# An 85-residue minibinder against a SmpA / OmlA family protein

The binder covers a β-sheet face and neighbouring loops of a SmpA / OmlA family protein from Bradyrhizobium erythrophlei, a surface mixing methionines and aromatic rings with charged side chains. All structures and binding effects described here are computed, and none is measured.

Target sequence: MVLACVPGNARATCGVTRASYAALQMLMAYSDVVKTLGCEGEHIFDRKDDPSMVSYEYMWDGAAPRSSVSLVFGNGKLMSMSQYNLD

Starting binder: EAYRADFNGGPFSIEKSELTRRLARAASGEALRSPSLRRLLERILARAGDEAYRLHLYFTIASVSPEDARRFLERQLRTVERAPD

Predicted starting complex, target first:
Amino acid sequence: MVLACVPGNARATCGVTRASYAALQMLMAYSDVVKTLGCEGEHIFDRKDDPSMVSYEYMWDGAAPRSSVSLVFGNGKLMSMSQYNLD
Amino acid sequence: EAYRADFNGGPFSIEKSELTRRLARAASGEALRSPSLRRLLERILARAGDEAYRLHLYFTIASVSPEDARRFLERQLRTVERAPD
């Protein structure tokens, strides 16, 4: 029993900056995007109507108030990136 | 091959194959005909006011099913309604 070791408190909300967004490159794997942004995204929906490419939509909060990032991954690779109000 | 543009005050990028799929889906326009989704959209836009953001929302929901558009808009509503603590 490890009484003195408490895994870290929940970190403050991950917030994507304009700089971290600019570091993203098309066709990156989801795991590489998570490493670049520093946190997992929120899965929003899937598109499975084309069996040759299953697409996944993820969103992150931005660091700025009322900001966000939307990323789409097709067959595990970044296919679309857009942002709102990043600073 | 990707299409790139400045949109919403920063870079927007989309692979051409993904853009083609979105345009094909948008031809149906199903989500835009939903009164409840239109009310969600109006609530979001009342707070945001940004024309580029408005275009982003319209483009996104035009290319997806009504159920997916609802999940997307509800997530967006959390963004614009959440005050920083």

The binder's second strand pairs with the target around M79–Q83. Its first helix faces target R47–M53, and its fourth lies across target I44, F45 and M59. All mutations are in the binder. Each mutant is built on and compared with the reference, the best design so far, and its mutations are kept only if it improves on that design.

## 1. F7→H

F7, in a loop, only grazes target Q83. F7→H is predicted to yield a binder equivalent to the reference, which stays in place. H7 finds no lasting contact. A backbone hydrogen bond to target Q83 shifts from binder N8 to P11, and contacts with target Y21 and M26 lapse. Position 7 appears peripheral.

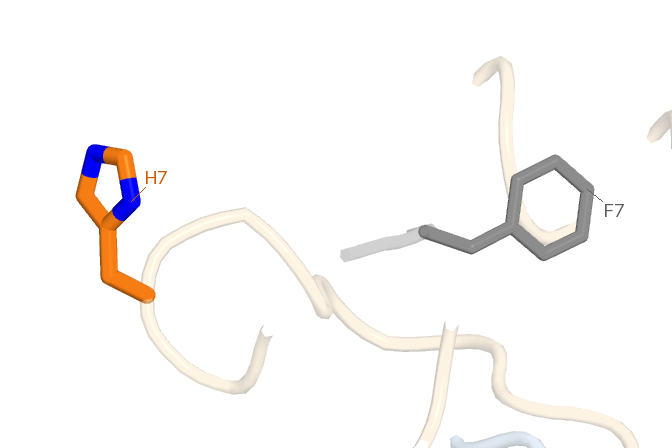
F7→H, with the old binder laid onto the new pose and the old side chain gray, the new orange; target residues, blue in close-ups, are too distant to appear. Only one of the repeated predictions is pictured each time, with dashes for its possible hydrogen bonds; the discussion ignores those that don't recur across predictions.

## 2. F7→Y + F12→Y + I14→A + E15→D

Binder F7 brushes target Q83, while strand residues F12 and I14 rest on target S82 and S80. E15, just beyond, lies against target M26, L27 and M79 and pairs backbones with M79. The computed verdict is a probable impairment, with no reliable binding pose. Shortening residues 14 and 15 may remove support for the strand pairing, though no mutation is isolated.

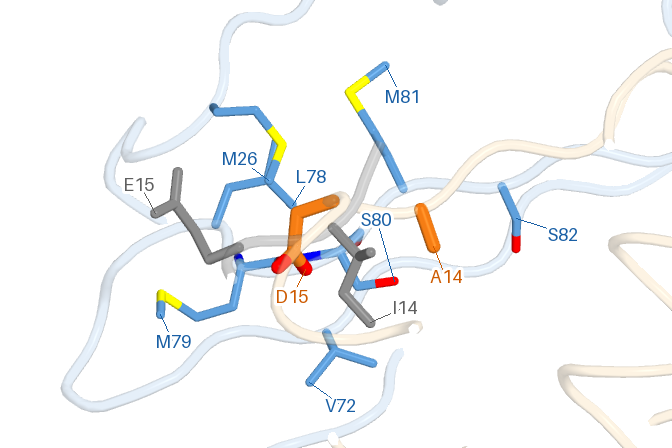
E15→D and I14→A laid onto the earlier pose, near target M26, M79 and S80.

## 3. P11→Y + R47→L + F72→L + R75→Q

Binder P11 meets target Y21 through packing and a backbone hydrogen bond, and binder R47 skims target R66. In helix 4, F72 covers target I44 and F45, while R75 forms salt bridges with target E42 and D61 and leans on I44 and M59. The predicted binding call is a large loss. The mutant cannot be placed confidently; giving up both the ring and the charge in helix 4 is a plausible cause.

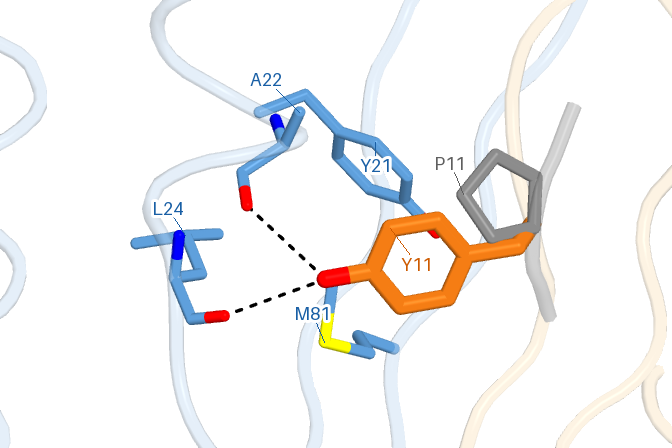
P11→Y beside target Y21, A22, L24 and M81.

## 4. S63→D

S63 sits in a loop, just within reach of target R47. Once S63→D is made, the modelled interaction is undermined and the pose becomes uncertain. Aspartate could pair with that arginine, but target D49 is also close. The contacts do not explain the result.

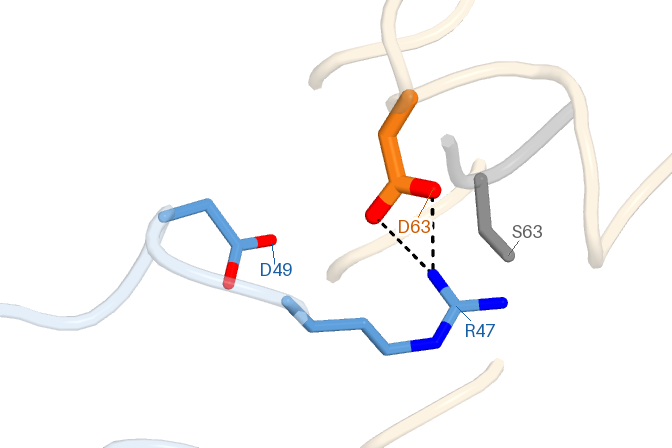
S63→D near target R47 and D49.

## 5. Q76→M

Q76, in helix 4, rests against target M59. Q76→M is predicted to destabilize the complex, and no dependable pose emerges. Methionine might suit M59, but target S68 and S70 lie nearby too and may favor a polar amide.

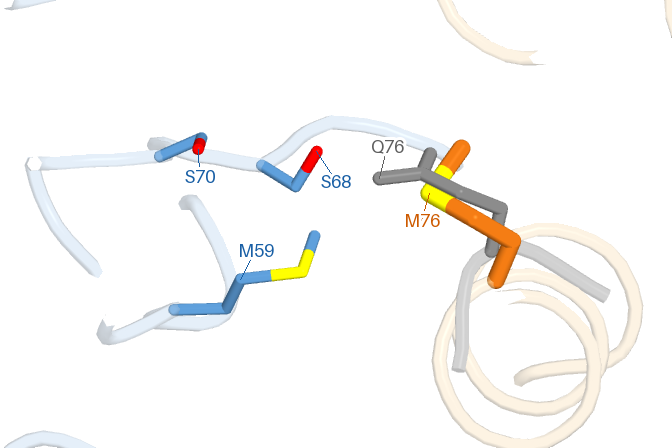
Q76→M among target M59, S68 and S70.

## 6. E18→R + Y53→L + T79→H

E18 in helix 1 touches target M79, Y53 in helix 3 touches target Y84, and T79 in helix 4 sits against target R66 and S67. The mutations are expected to yield a much looser binder. With no trustworthy pose, the cause is open: lost aromatic contact at 53, crowding at 79 and charge reversal at 18 are all candidates.

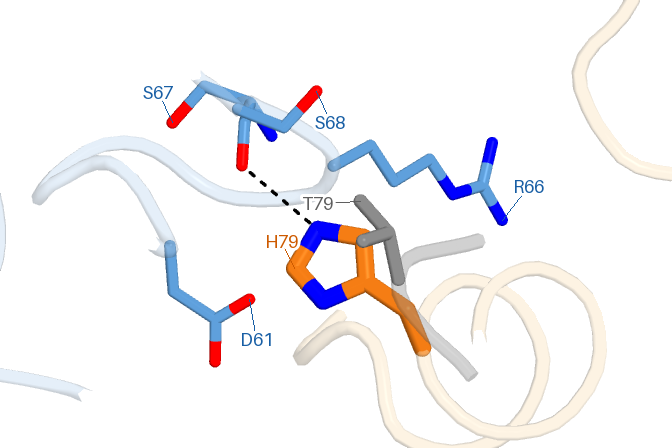
T79→H beside target D61, R66, S67 and S68.

## 7. I14→L

I14, in the pairing strand, lies on target S80. The prediction for I14→L is a probable impairment, without a well-defined pose. Leucine is as large as isoleucine but lacks its β-branching, which favors strands. That may matter here, and would also fit the mutant carrying I14→A.

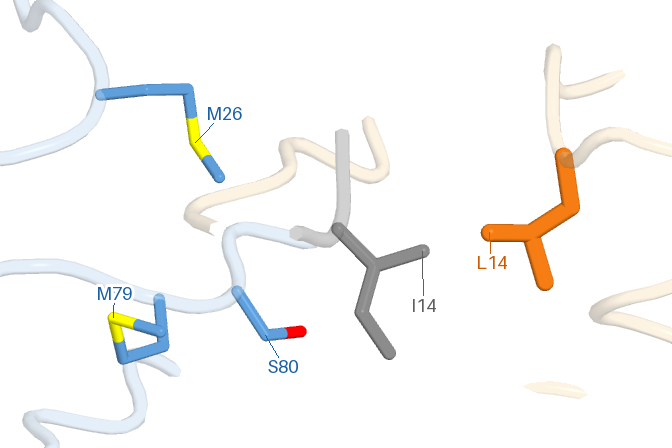
I14→L laid onto the earlier pose, near target M26, M79 and S80.

## 8. P11→S + E15→R + S63→D

Binder P11 contacts target Y21, E15 spans target M26, L27 and M79, and S63 grazes target R47. The computed binding call is a gain, and this mutant becomes the reference.

S11 hydrogen-bonds to target Q83 through both side chain and backbone, and binder G9 now pairs with target N85, although some earlier contacts near the strand's start disappear. Serine has the backbone NH that proline lacks, which probably helps extend the pairing. R15 keeps the contacts of E15, and D63 forms a salt bridge with target R47. Since S63→D alone is unfavorable, either its value depends on context or the other mutations outweigh it.

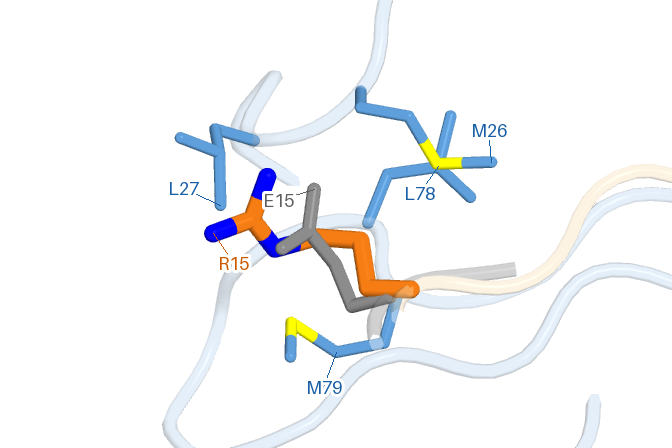
E15→R against target M26, L27, L78 and M79.

## 9. D68→L + R71→K + R78→K + T79→D

All these positions lie in helix 4. D68 touches target F45, R71 hydrogen-bonds to the backbone of target I44, R78 pairs with target E42, and T79 meets target R66–S68. Once they are changed, the predicted interaction is severely undermined, leaving no credible pose. Aspartate at 79 may be repelled by nearby target D61, but the other mutations could equally be responsible.

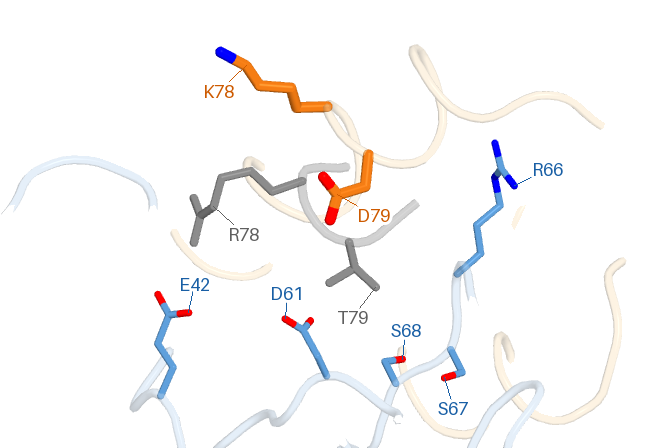
T79→D and R78→K laid onto the earlier pose, near target E42, D61 and R66.

## 10. G10→N + R22→Y + F72→Y + R75→L

Binder G10 skims target Q83 and Y84, and R22 lies against the like-charged target R47. F72 covers target F45 and M59, and R75 bridges target E42 and D61. The modelled outcome is a greatly destabilized complex.

N10 reaches target Y84 and N85, Y22 stays on target R47 without the repulsion, and Y72 spreads over target I44, F45, E57 and M59. However, L75 retains only target M59, and binder G9 loses its pairing with target N85. The lost salt bridges probably outweigh the added packing.

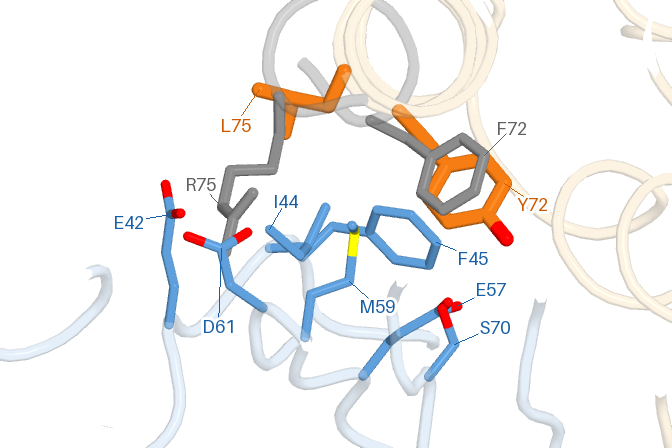
F72→Y and R75→L over target E42, I44, F45, M59 and D61.

## 11. R25→M + V64→A + R71→Q

R25 in helix 1 forms a salt bridge with target D49, loop residue V64 nestles against target F45 and R47, and R71 bonds to the backbone of target I44. These mutations are predicted to yield a far looser binder. M25 has no stable partner, A64 hardly reaches target R47, and Q71 touches target I44 without the hydrogen bond. Losing a charge pair and the cover over F45 may account for the drop.

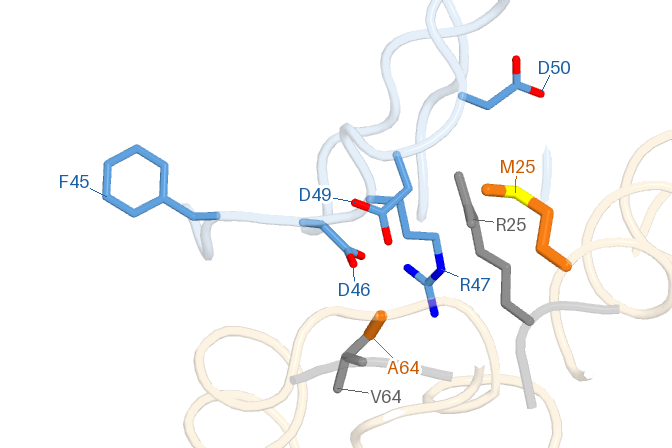
R25→M and V64→A near target F45, R47 and D49.

## 12. T79→E

T79 sits against the target's R66–S68 stretch. T79→E is computed to be a probable impairment, and a large one. E79 only brushes target R66 and makes no salt bridge, while binder R71 and R75 lose contact with target I44. A long, charged side chain seems to fit poorly here and may unseat helix 4.

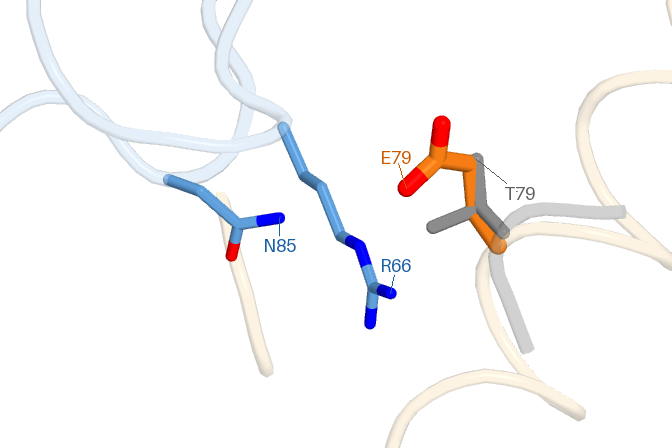
T79→E, with the old binder laid onto the new pose, near target R66 and N85.

## 13. S13→R + K16→Q + G49→R + D50→S

Binder S13 pairs backbones with target M81. K16 in helix 1 and the binder's loop residues G49 and D50 have no lasting target contact. The predicted binding call is a gain, so all these mutations enter the reference.

R13 keeps the backbone bond and Q16 stays clear of the target. S50 settles against target Y84, which R49 just reaches. Binder S11 and H56 gain hydrogen bonds to target S82 and S70, while F12 leaves S82. Better cover of Y84 may help, as may added positive charge against an acidic target, but credit cannot be assigned.

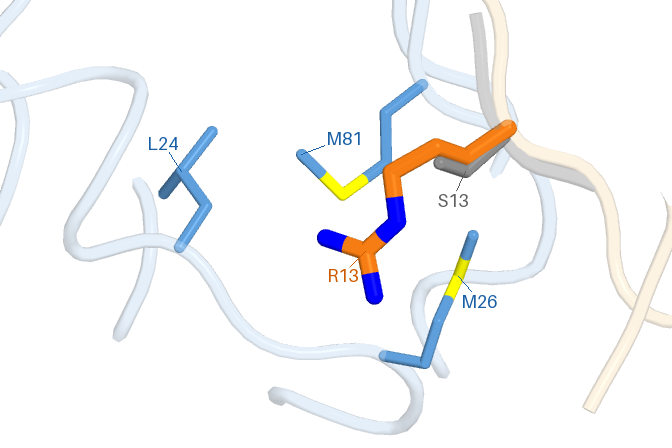
S13→R beside target L24, M26 and M81.

## 14. R75→K + Q76→E + P84→A

Binder R75 bridges target E42 and D61, Q76 touches target M59 and hydrogen-bonds to S70, and binder P84 grazes target R66. With these mutations, the modelled interaction is badly undermined and the pose is unresolved. Lysine keeps the charge but may not span both acids as arginine does, and E76 adds negative charge to an already acidic area.

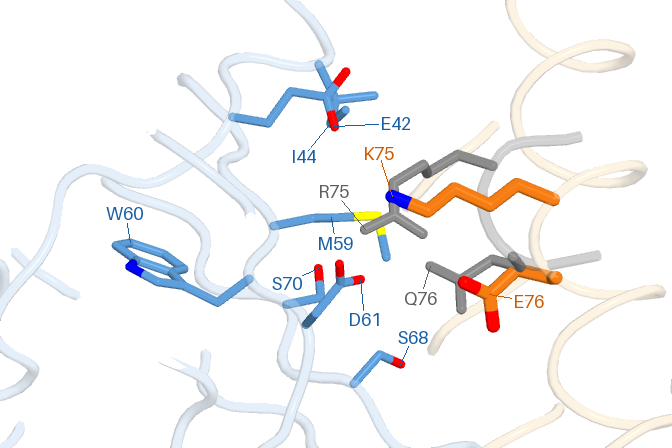
R75→K and Q76→E near target E42, M59, D61 and S70.

## 15. R71→M

R71, in helix 4, hydrogen-bonds to the backbone of target I44. R71→M is predicted to stabilize the complex, and is carried into the reference. M71 gives up the bond and only lightly touches target I44 and F45, so the contacts do not explain the gain. A nonpolar side chain may simply suit the rim of this hydrophobic patch.

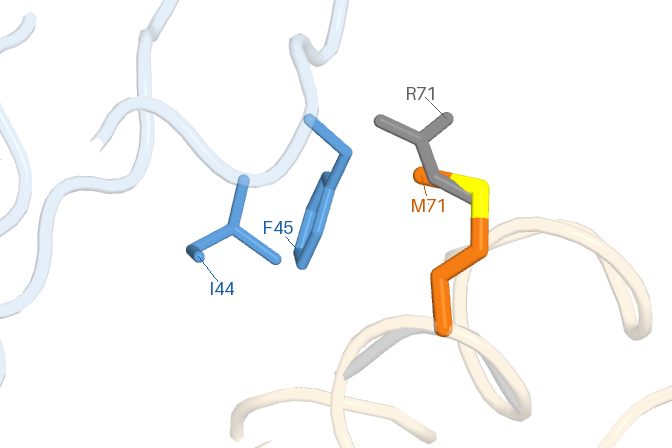
R71→M next to target I44 and F45.

## 16. R13→L + I14→K + V64→A

Binder R13 now lies across target M26 and M81, I14 rests on target S80, and V64 contacts target F45 and R47. The mutations are expected to yield a much looser binder, for which no convincing pose is found. Replacing I14 is a likely contributor, given the result for I14→L, and A64 may again leave F45 less covered.

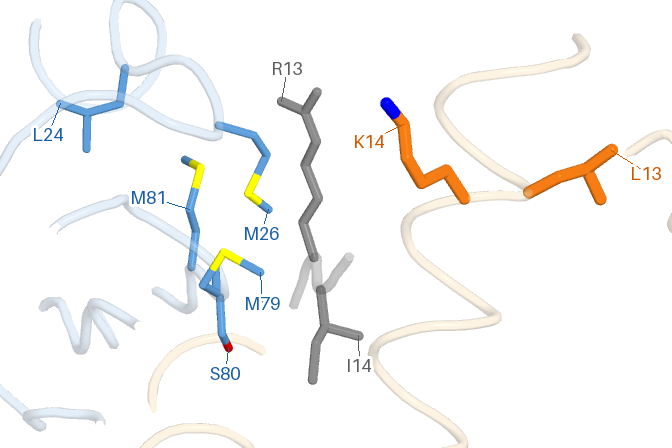
R13→L and I14→K laid onto the earlier pose, near target M26, S80 and M81.

## 17. R21→K + F72→S + T79→V

R21 in helix 1 forms a salt bridge with target D50 and both touches and hydrogen-bonds to target M53. F72 covers target I44, F45 and E57, and T79 meets target R66 and S67. The prediction is a probable impairment of large size.

K21 keeps only its packing against target M53, and binder R25 loses its salt bridge to target D49. S72 hydrogen-bonds to target E57 but abandons I44, while V79 sits much as threonine does. The lost charge pairs and ring are the likelier causes.

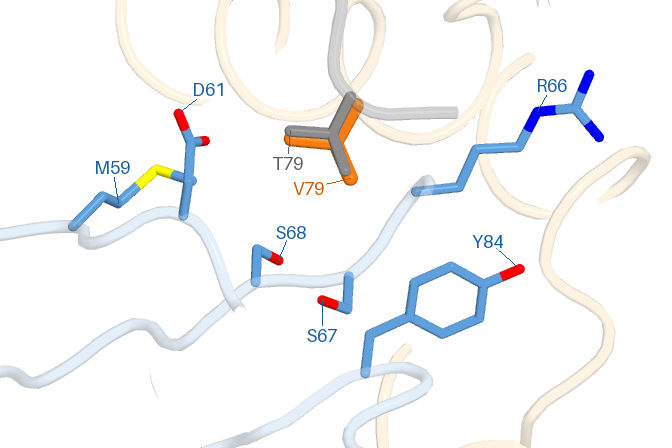
T79→V near target R66, S67 and S68.

## 18. H56→Y

H56, in helix 3, hydrogen-bonds to target S70 and lies against S70 and S82. The computed binding call for H56→Y is a large loss. Y56 reaches more widely, touching target S68, S70 and S82–Y84 and making new hydrogen bonds around S68–S70. Yet binder G9 and S11 lose backbone bonds to target Q83 and S82, suggesting that the bigger ring disturbs the strand pairing.

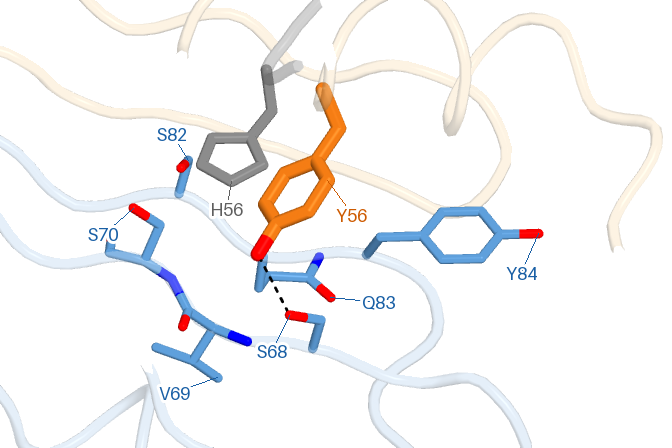
H56→Y, with the old binder laid onto the new pose, among target S68, S70, S82 and Y84.

## The best design and what the target wants

The best design is mutant 15, carrying P11→S + S13→R + E15→R + K16→Q + G49→R + D50→S + S63→D + R71→M. It is predicted to bind far better than the start, with a confidently modelled interface.

Final binder: EAYRADFNGGSFRIRQSELTRRLARAASGEALRSPSLRRLLERILARARSEAYRLHLYFTIADVSPEDARMFLERQLRTVERAPD

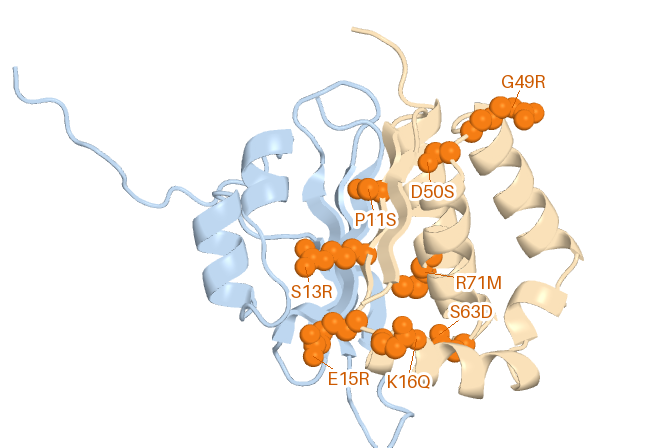
The whole final complex, target pale blue and binder pale orange, with side chains that differ from the start as orange spheres.

The predictions favor a binder strand paired along target M79–N85, with a small polar residue at 11, isoleucine at 14, and long side chains at 13 and 15 over the target's methionines. Target I44 and F45 appear to want hydrophobic cover from binder F72 and V64, with M71 at the rim. Binder S50 and Y53 cover target Y84.

The favored design also matches charges: binder R75 with target E42 and D61, R21 with target D50, R25 with target D49, and D63 with target R47. Much of this evidence comes from combined mutations, so individual contributions remain uncertain.

Single mutations argue most directly against leucine at binder position 14, tyrosine at 56, methionine at 76 and glutamate at 79, and against adding D63 on its own to the starting design. Along the target's serine-rich stretch, the predictions favor modest polar side chains such as binder H56, Q76 and T79, and extra contacts seem not to repay a disturbed strand pairing or lost salt bridges.